Nanobody design against a Streptomycetaceae DNA-binding response regulator

The target was a DNA-binding response regulator from Streptomycetaceae, possibly a single domain of it.

Target sequence: MQSATLHRVPHEGAAAPPAPQPAVGLLAPEEQRLLLLLADGLPLDAIARRLCTSSRTLRRRIRVLCDRIGVRTPLQAAVWAARRGLI

Starting nanobody, numbered sequentially along the chain: QVQLVESGGGLVQPGGSLRLSCAASRSIFTFSLVGWYRQAPGKERESVASHIRRLGTFYADSVKGRFTISRDNAKNTVYLQMNSLKPEDTAVYYCTTWDRLELEWSWGQGTQVTVSS

Predicted complex (target, then binder):
């Protein structure tokens, strides 16, 4: 797909690999990462460390996300996203 | 940094079958998500199938019962078995992974599937 040229990659609108995630408008990239880490079973404080935030901030973000999509638990949020291909 | 290479695409008549393969440059054991995504001309990209550790397997409604995702860890390969193909399945198909250790998404170059009489 991508070809090498003397000056520039000729992808001036098309050559870059397509992004694997379509998540425009429904989940932010950080929300996707959060849900994937939760689905992997990491404890919340370990997730907070990996994402360079506090456990308190992370709990608030989870609550906001769950409220926004209409689910009650982080697991439900992960399944909700998976069923829609957002993760 | 993992490299993913899709193969197995081609031209097939409606009702036919194809099996797509996605070879990974290293062990897929660390991938908590493996999946397939497609984009048809003039359409938005859509998730087709995914397997997420601890959550299971998910399919788009348009392919349920016809497509099956699977993996062979010994070969570091993910598959998409596509049966009962329809013209609306025509698209470039991409393999995607989420590496739970590197916290990175990866995708391949895509493989073209064309379903037409």
């Amino acid at each position: 797909m991508q070809s090498a040229t003397l000056h520039r990659v000729p992808h001036e609108g098309a050559a870059a690999p397509p992004a694997p995630q379509p998540a425009v408008g429904l989940l932010a990239p950080e929300e996707q990462r959060l849900l994937l880490l939760l689905a992997d079973g990491l404890p919340l404080d370990a997730i907070a460390r990996r994402l360079c935030t506090s456990s308190r901030t992370l709990r608030r973000r989870i609550r906001v996300l769950c409220d926004r999509i209409g689910v009650r638990t982080p697991l439900q949020a992960a399944v909700w996203a998976a069923r829609r291909g957002l993760i | 940094q993992v490299q993913l290479v899709e193969s197995g695409g081609g031209l097939v008549q409606p009702g036919g079958s194809l099996r797509l393969s996605c070879a990974a440059s290293r062990s897929i054991f660390t991938f908590s998500l493996v999946g397939w995504y497609r984009q048809a001309p003039g359409k938005e990209r859509e998730s087709v199938a995914s397997h997420i550790r601890r959550l299971g397997t998910f399919y788009a409604d348009s392919v349920k019962g016809r497509f099956t995702i699977s993996r062979d860890n010994a070969k570091n390969t993910v598959y998409l078995q596509m049966n009962s193909l329809k013209p609306e399945d025509t698209a470039v198909y991409y393999c995607t992974t989420w590496d739970r250790l590197e916290l990175e998404w990866s995708w391949g170059q895509g493989t073209q599937v064309t379903v037409s009489s």

All structures and effects on binding described here were computational predictions, and none was measured.

Trial 1 made Leu33→Met + Phe58→Tyr + Arg100→Lys in the nanobody and scored far below the starting design. Originally, Leu33 lay against target Leu36 and Phe58 against target Ala82 and Arg83, while Arg100 formed a salt bridge with target Asp40. The variant could not be placed reliably, so no single mutation could be blamed.

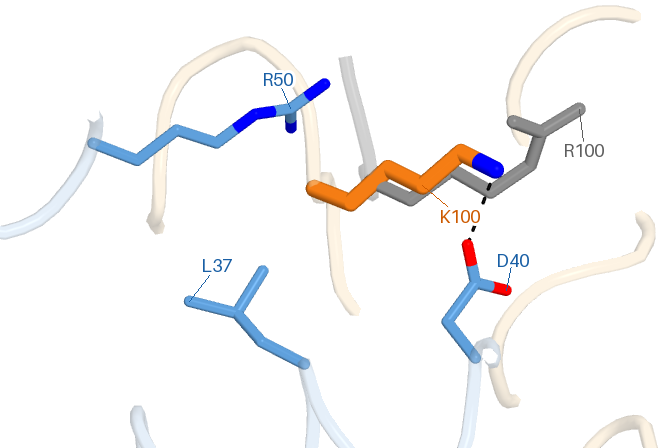
Arg100→Lys near target Leu37, Asp40 and Arg50, with the old side chain gray, the new one orange and target residues blue. Throughout, dashed lines are the polar contacts of just the one model drawn; the text follows the consensus of the predictions, so the two can differ.

In trial 2, Trp105→Tyr was computed to be favorable and gave the new working design. This CDR3 tryptophan had rested on target Pro20 and Leu36, which tyrosine only grazed. However, the binder shifted: Ser32 gained a hydrogen bond to target Asp40, Trp98 reached target Leu37, and Arg100 traded packing against target Asp40 for Leu42. The smaller ring may have let its neighbors settle better.

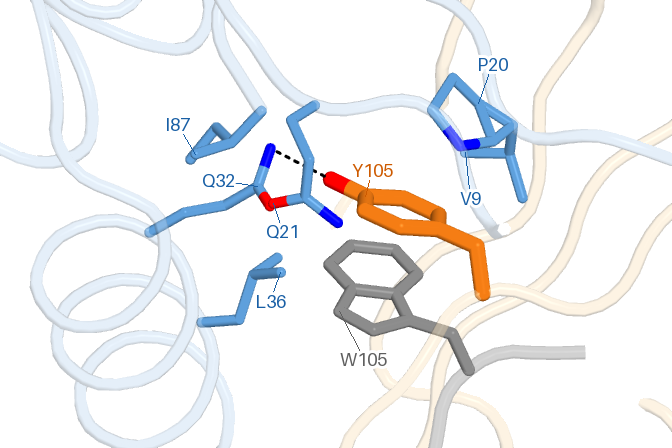
Trp105→Tyr with target Pro20, Gln32, Leu36 and Ile87.

Trial 3, Phe29→Ser + Leu101→Glu, ranked higher, and both mutations were carried forward. Binder position 29 had no stable target contact in either form. Leu101 had only brushed target Arg50, whereas glutamate formed a salt bridge with it in an adjusted pose. That charge pairing was the likelier source of the gain, though it was not tested alone.

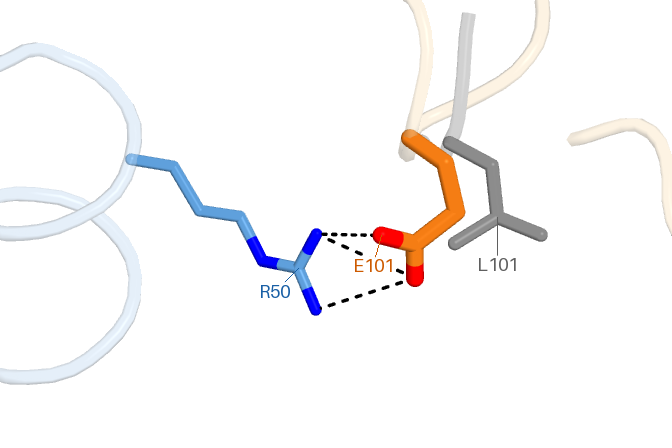
Leu101→Glu beside target Arg50.

For trial 4, Leu55→Asn + Arg100→Tyr + Leu103→Gly, the predicted effect was strongly negative. Binder Leu55 had covered target Ala39, Leu75 and Ala78, Leu103 had covered target Leu37, and Arg100 had paired with target Asp40. No dependable pose emerged, plausibly because two hydrophobic contacts and a charge pair were removed together.

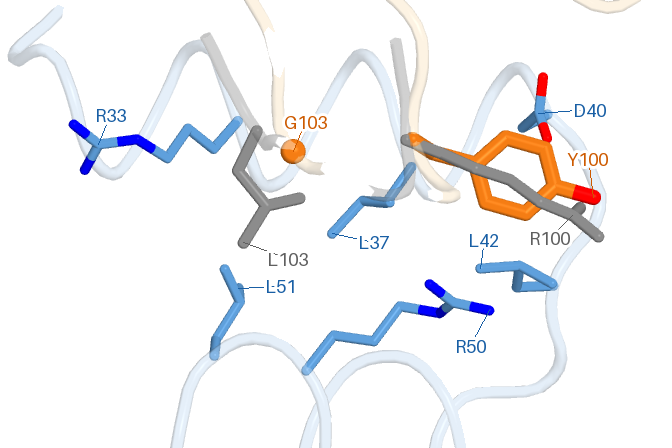
Arg100→Tyr + Leu103→Gly laid onto the earlier pose, near target Leu37, Asp40, Leu42 and Arg50.

Trial 5, Arg53→Asn + Arg100→Asp, was predicted to diminish binding greatly. Both binder arginines had formed salt bridges with target Asp40. Asn53 hardly reached it, and Asp100 brought a negative charge close to it. The pose moved, and binder Trp98 lost target Leu37. Replacing attraction with repulsion probably contributed to the drop.

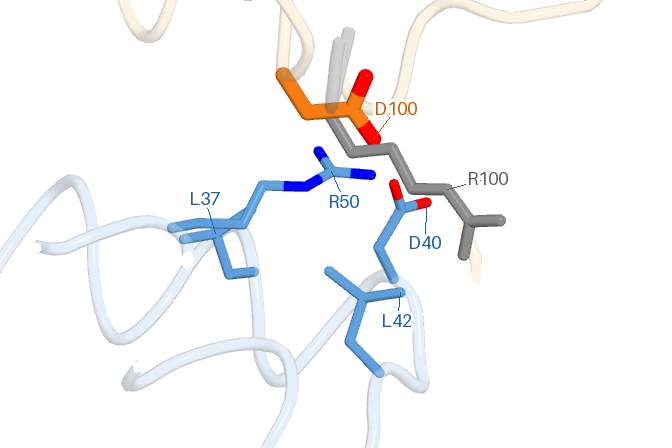
Arg100→Asp with target Leu37, Asp40, Leu42 and Arg50.

Trial 6, Arg54→Tyr + Tyr105→Arg, ranked lower than the working design. Binder Arg54 had spanned target Ala39, Asp40 and Gly41, but tyrosine kept only Asp40, and position 105 remained loosely engaged. In the altered pose, binder Leu33 left target Leu36 and Arg53 lost its salt bridge. New hydrogen bonds from binder Tyr37 and Trp98 apparently did not compensate.

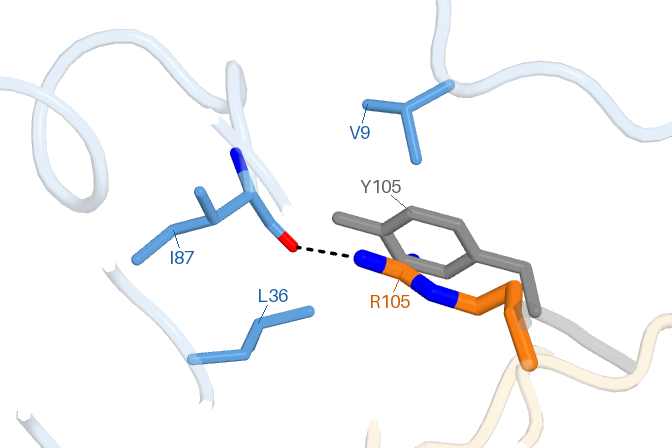
Tyr105→Arg near target Val9, Leu36 and Ile87, with the old binder laid onto the new pose.

In trial 7, Arg53→Leu + Arg100→Lys was computed to be unfavorable. Lys100 preserved the salt bridge to target Asp40 and the backbone hydrogen bond to target Arg50, but not the packing against target Leu42. Leu53 could not pair with the acid and only skimmed target Ala39. This suggested that Asp40 on the target preferred two positive partners, although the mutations were not separated.

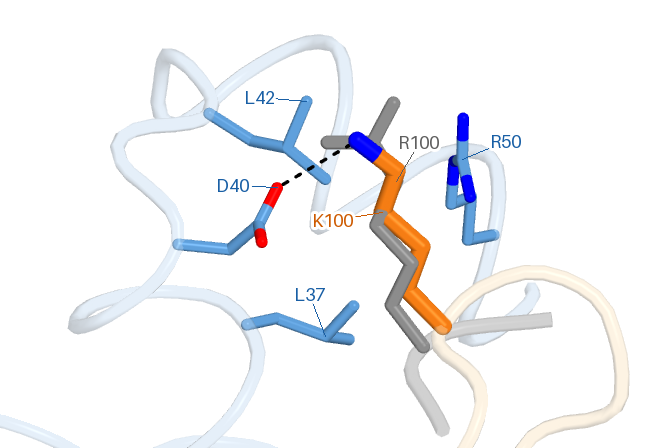
Arg100→Lys with target Leu37, Asp40, Leu42 and Arg50.

Trial 8 made Trp98→Leu alone and scored far below the working design. The CDR3 tryptophan had stretched across Arg33, Leu36 and Leu37 on a target helix, while leucine reached only Leu36. Binder Leu103 also lost its backbone hydrogen bond to target Arg33. Hydrophobicity alone seemed insufficient at a site that could accommodate a broad ring.

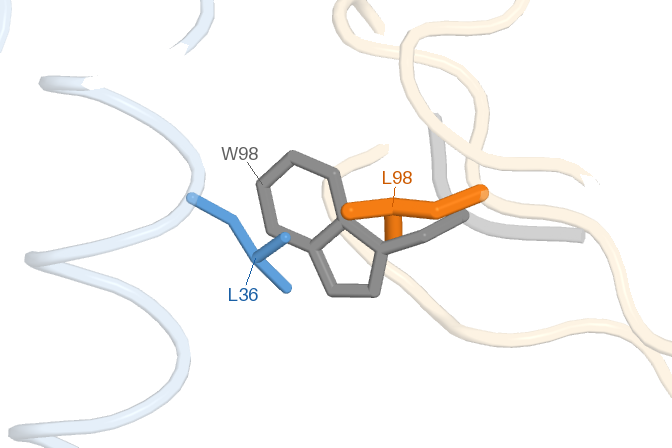
Trp98→Leu beside target Leu36, with the old binder laid onto the new pose.

Trial 9, Ile52→Thr + Tyr105→Phe, ranked far lower. Ile52 in CDR2 had nestled against target Ala82 and Ile87, while Tyr105 made only glancing contacts. A smaller, polar threonine might suit that nonpolar patch poorly, but with two mutations and no trustworthy pose, the cause stayed open.

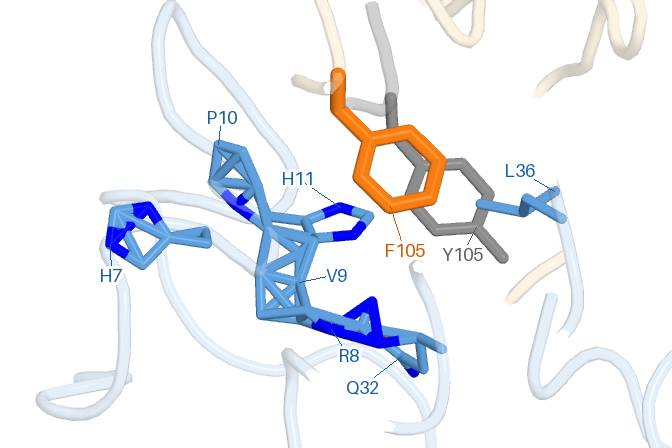
Tyr105→Phe with target Val9, Pro10, Gln32 and Leu36.

Trial 10, Thr30→Ser + Ser32→Thr + Glu102→Thr, was predicted to boost binding and became the working design. Binder positions 30 and 102 made no lasting target contact before or after. Thr32 kept serine's hydrogen bond to target Asp40 and added packing against target Leu36 and Asp40. As the pose shifted, binder Arg100 also closed against that aspartate. Threonine's extra methyl group at position 32 was a plausible, though not isolated, explanation.

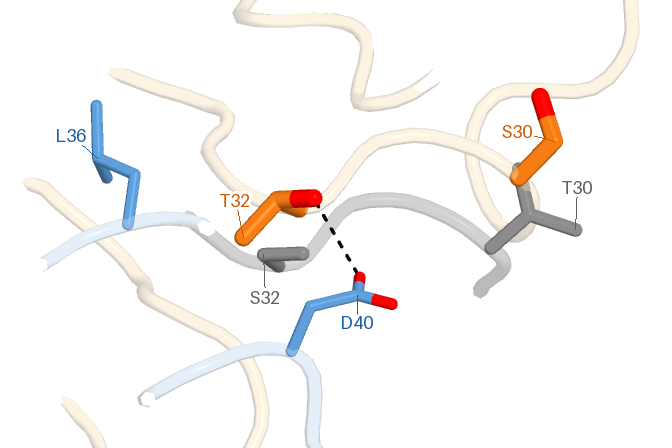
Ser32→Thr + Thr30→Ser with target Leu36 and Asp40.

In trial 11, Arg53→Lys + Phe58→Tyr scored about level with the working design and was not adopted. Despite some movement, Lys53 retained the packing and salt bridge with target Asp40, and Tyr58 still lay against target Ala82 and Arg83. Keeping a positive charge at one site and an aromatic ring at the other appeared sufficient.

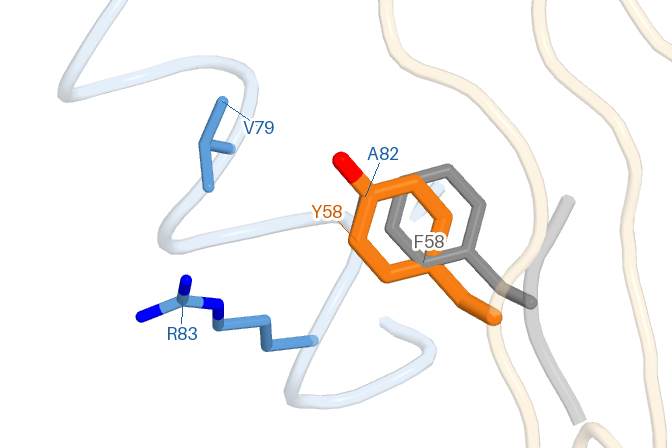
Phe58→Tyr with target Val79, Ala82 and Arg83.

Trial 12, Thr32→Ser + Tyr105→Phe, was computed to be strongly unfavorable. Binder Ser32 held its hydrogen bond to target Asp40 but lost target Leu36, against which Phe105 now settled in a changed pose. This fitted a role for the threonine methyl group, although the contact changes looked modest for so large a fall.

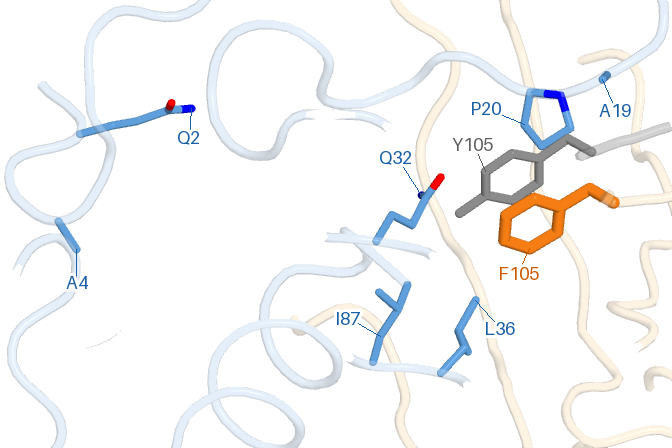
Tyr105→Phe with target Pro20, Gln32, Leu36 and Ile87.

For trial 13, Trp98→Tyr + Leu103→Tyr, the predicted effect was large and negative. Tyr98 kept target Leu36 but gave up target Arg33 and Leu37. Tyr103 stayed on target Leu37 and added packing and a hydrogen bond with target Arg50, while binder Arg100 lost target Leu42. The added contacts seemingly did not offset the lost ones.

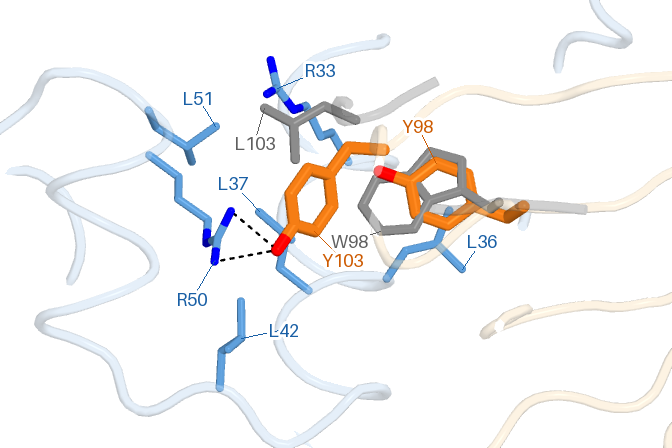
Leu103→Tyr + Trp98→Tyr with target Arg33, Leu36, Leu37 and Arg50.

Trial 14 isolated Trp98→Tyr, which ranked lower than the working design. Tyrosine again covered only target Leu36, even as binder Tyr105 and Trp107 picked up packing elsewhere. Tryptophan's larger ring system therefore seemed to matter, and the steeper fall in trial 13 suggested that Tyr103 had added a cost there.

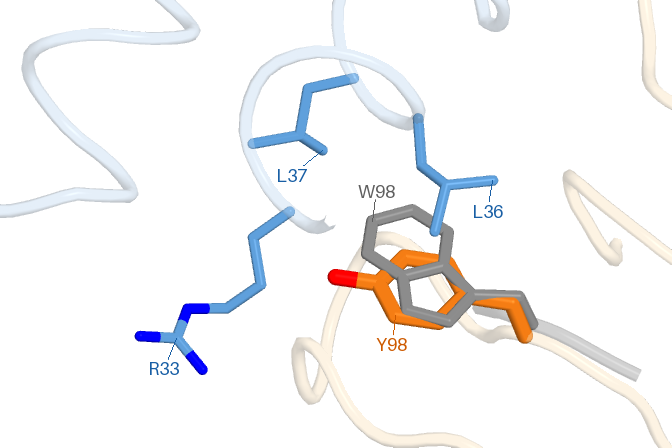
Trp98→Tyr with target Arg33, Leu36 and Leu37.

Trial 15, Leu33→Gln + Phe58→Tyr + Trp98→Phe, scored far below the working design. All three new side chains kept their predecessors' target partners, including Arg33, Leu36 and Leu37 for binder Phe98. The pose shifted, with binder Arg100 leaving target Leu42 and binder Ser50 and Tyr105 gaining contacts. These changes did not readily explain the size of the loss.

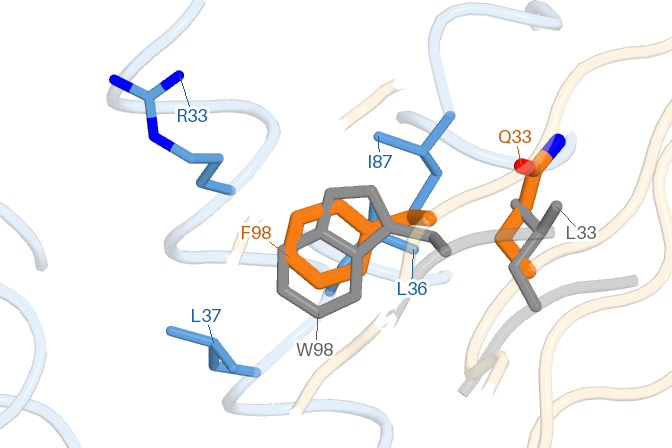
Trp98→Phe + Leu33→Gln with target Arg33, Leu36, Leu37 and Ile87.

In trial 16, Tyr105→Phe alone was computed to be roughly neutral, and tyrosine stayed. Phenylalanine replaced light contacts with closer packing against target Gln32 and Leu36, to no evident benefit. The loss in trial 12 thus pointed to Thr32→Ser, alone or combined with Phe105. Because the binder in trial 9 also carried Ser32 and Phe105, that loss still could not be assigned to Ile52→Thr.

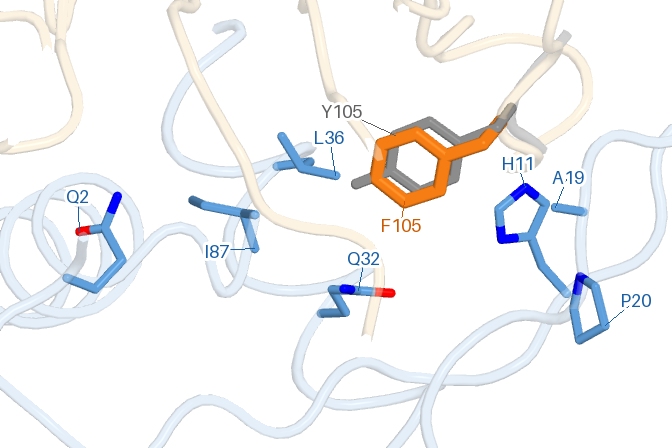
Tyr105→Phe with target Gln2, Gln32, Leu36 and Ile87.

Trial 17, Arg100→His + Leu103→Met + Tyr105→Arg, was predicted to diminish binding. Histidine, which is usually uncharged, offered target Asp40 a hydrogen bond in place of a salt bridge. Met103 kept target Leu37 and reached target Arg50, while Arg105 made little contact. Binder Glu101 also lost its salt bridge in the shifted pose, making poorer charge pairing a likely cause.

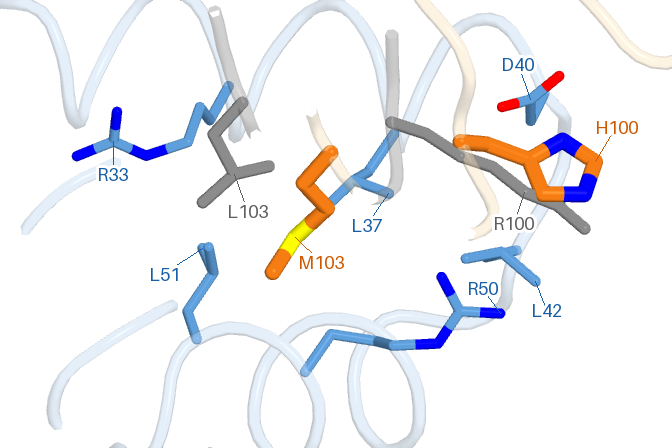
Arg100→His + Leu103→Met with target Leu37, Asp40, Leu42 and Arg50.

Trial 18, Ile52→Leu + Arg100→His + Leu103→Phe, ranked lower. Leu52 only grazed target Ala82 and Ile87, where isoleucine had fitted closely, and His100 again lacked the salt bridge to target Asp40. Phe103 spread from target Leu37 onto Arg33, Arg50 and Leu51, but this wider coverage apparently could not make up the difference.

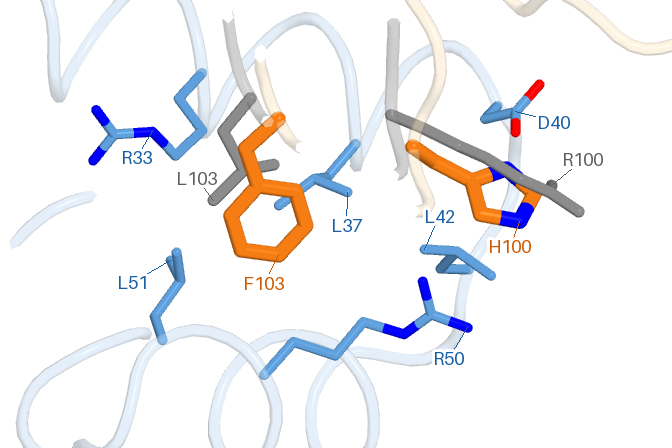
Arg100→His + Leu103→Phe with target Arg33, Leu37, Asp40, Arg50 and Leu51.

In trial 19, Leu33→Lys scored about the same as the working design and was not kept. With a change of pose, the side chain left target Leu36 to lie against target Ile87 and hydrogen-bond to its backbone. One interaction seemed to substitute for the other.

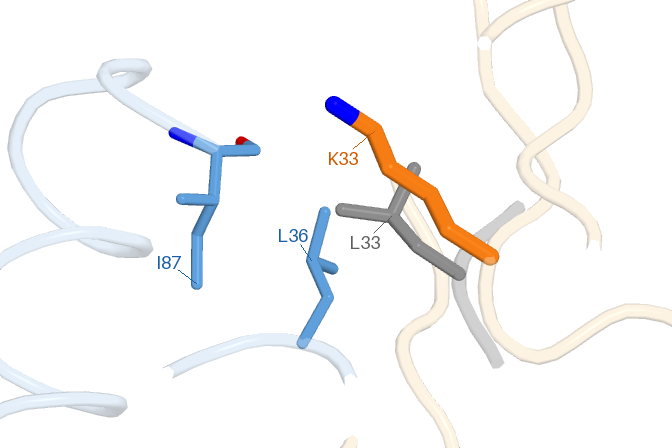
Leu33→Lys with target Leu36 and Ile87.

The best design overall came from trial 10. It carried Phe29→Ser + Thr30→Ser + Ser32→Thr + Leu101→Glu + Glu102→Thr + Trp105→Tyr, ranked far higher than the start, and had a confidently predicted interface.

Final sequence: QVQLVESGGGLVQPGGSLRLSCAASRSISSFTLVGWYRQAPGKERESVASHIRRLGTFYADSVKGRFTISRDNAKNTVYLQMNSLKPEDTAVYYCTTWDRETLEYSWGQGTQVTVSS

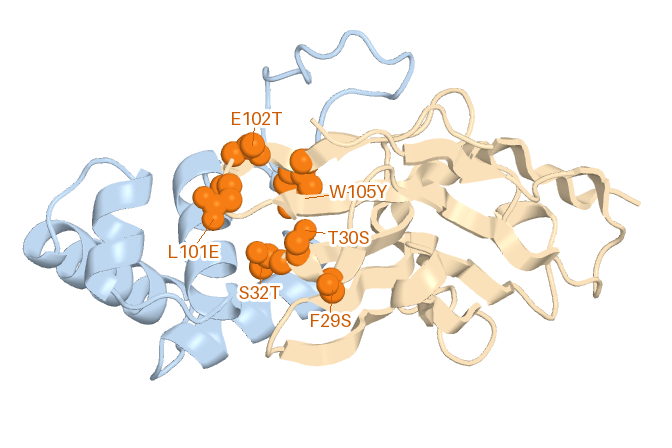
The whole final complex, with the target pale blue, the binder pale orange and side chains that differ from the start as orange spheres.

The predictions favored a binder that surrounded target Asp40 with positive charges at positions 53 and 100 and a hydrogen bond from Thr32. Lysine was tolerated at 53, whereas every variant replacing Arg100 ranked lower, though always alongside other mutations. They also favored tryptophan at 98 across target Arg33, Leu36 and Leu37, the preference best supported by single mutations, and probably glutamate at 101 opposite target Arg50. Further packing came from binder Ile52, Leu55 and an aromatic residue at 58 over the target surface around Ala78 and Ala82, from Arg54 along target Ala39 and Gly41, and from Leu103 on target Leu37. Binder position 33 accepted leucine or lysine, and position 105 favored tyrosine over tryptophan, with phenylalanine comparable when Thr32 was present. The predictions argued against neutralizing or reversing the charges facing target Asp40, shrinking binder Trp98 or Thr32, and, less certainly, putting polar residues at binder positions 52 and 55.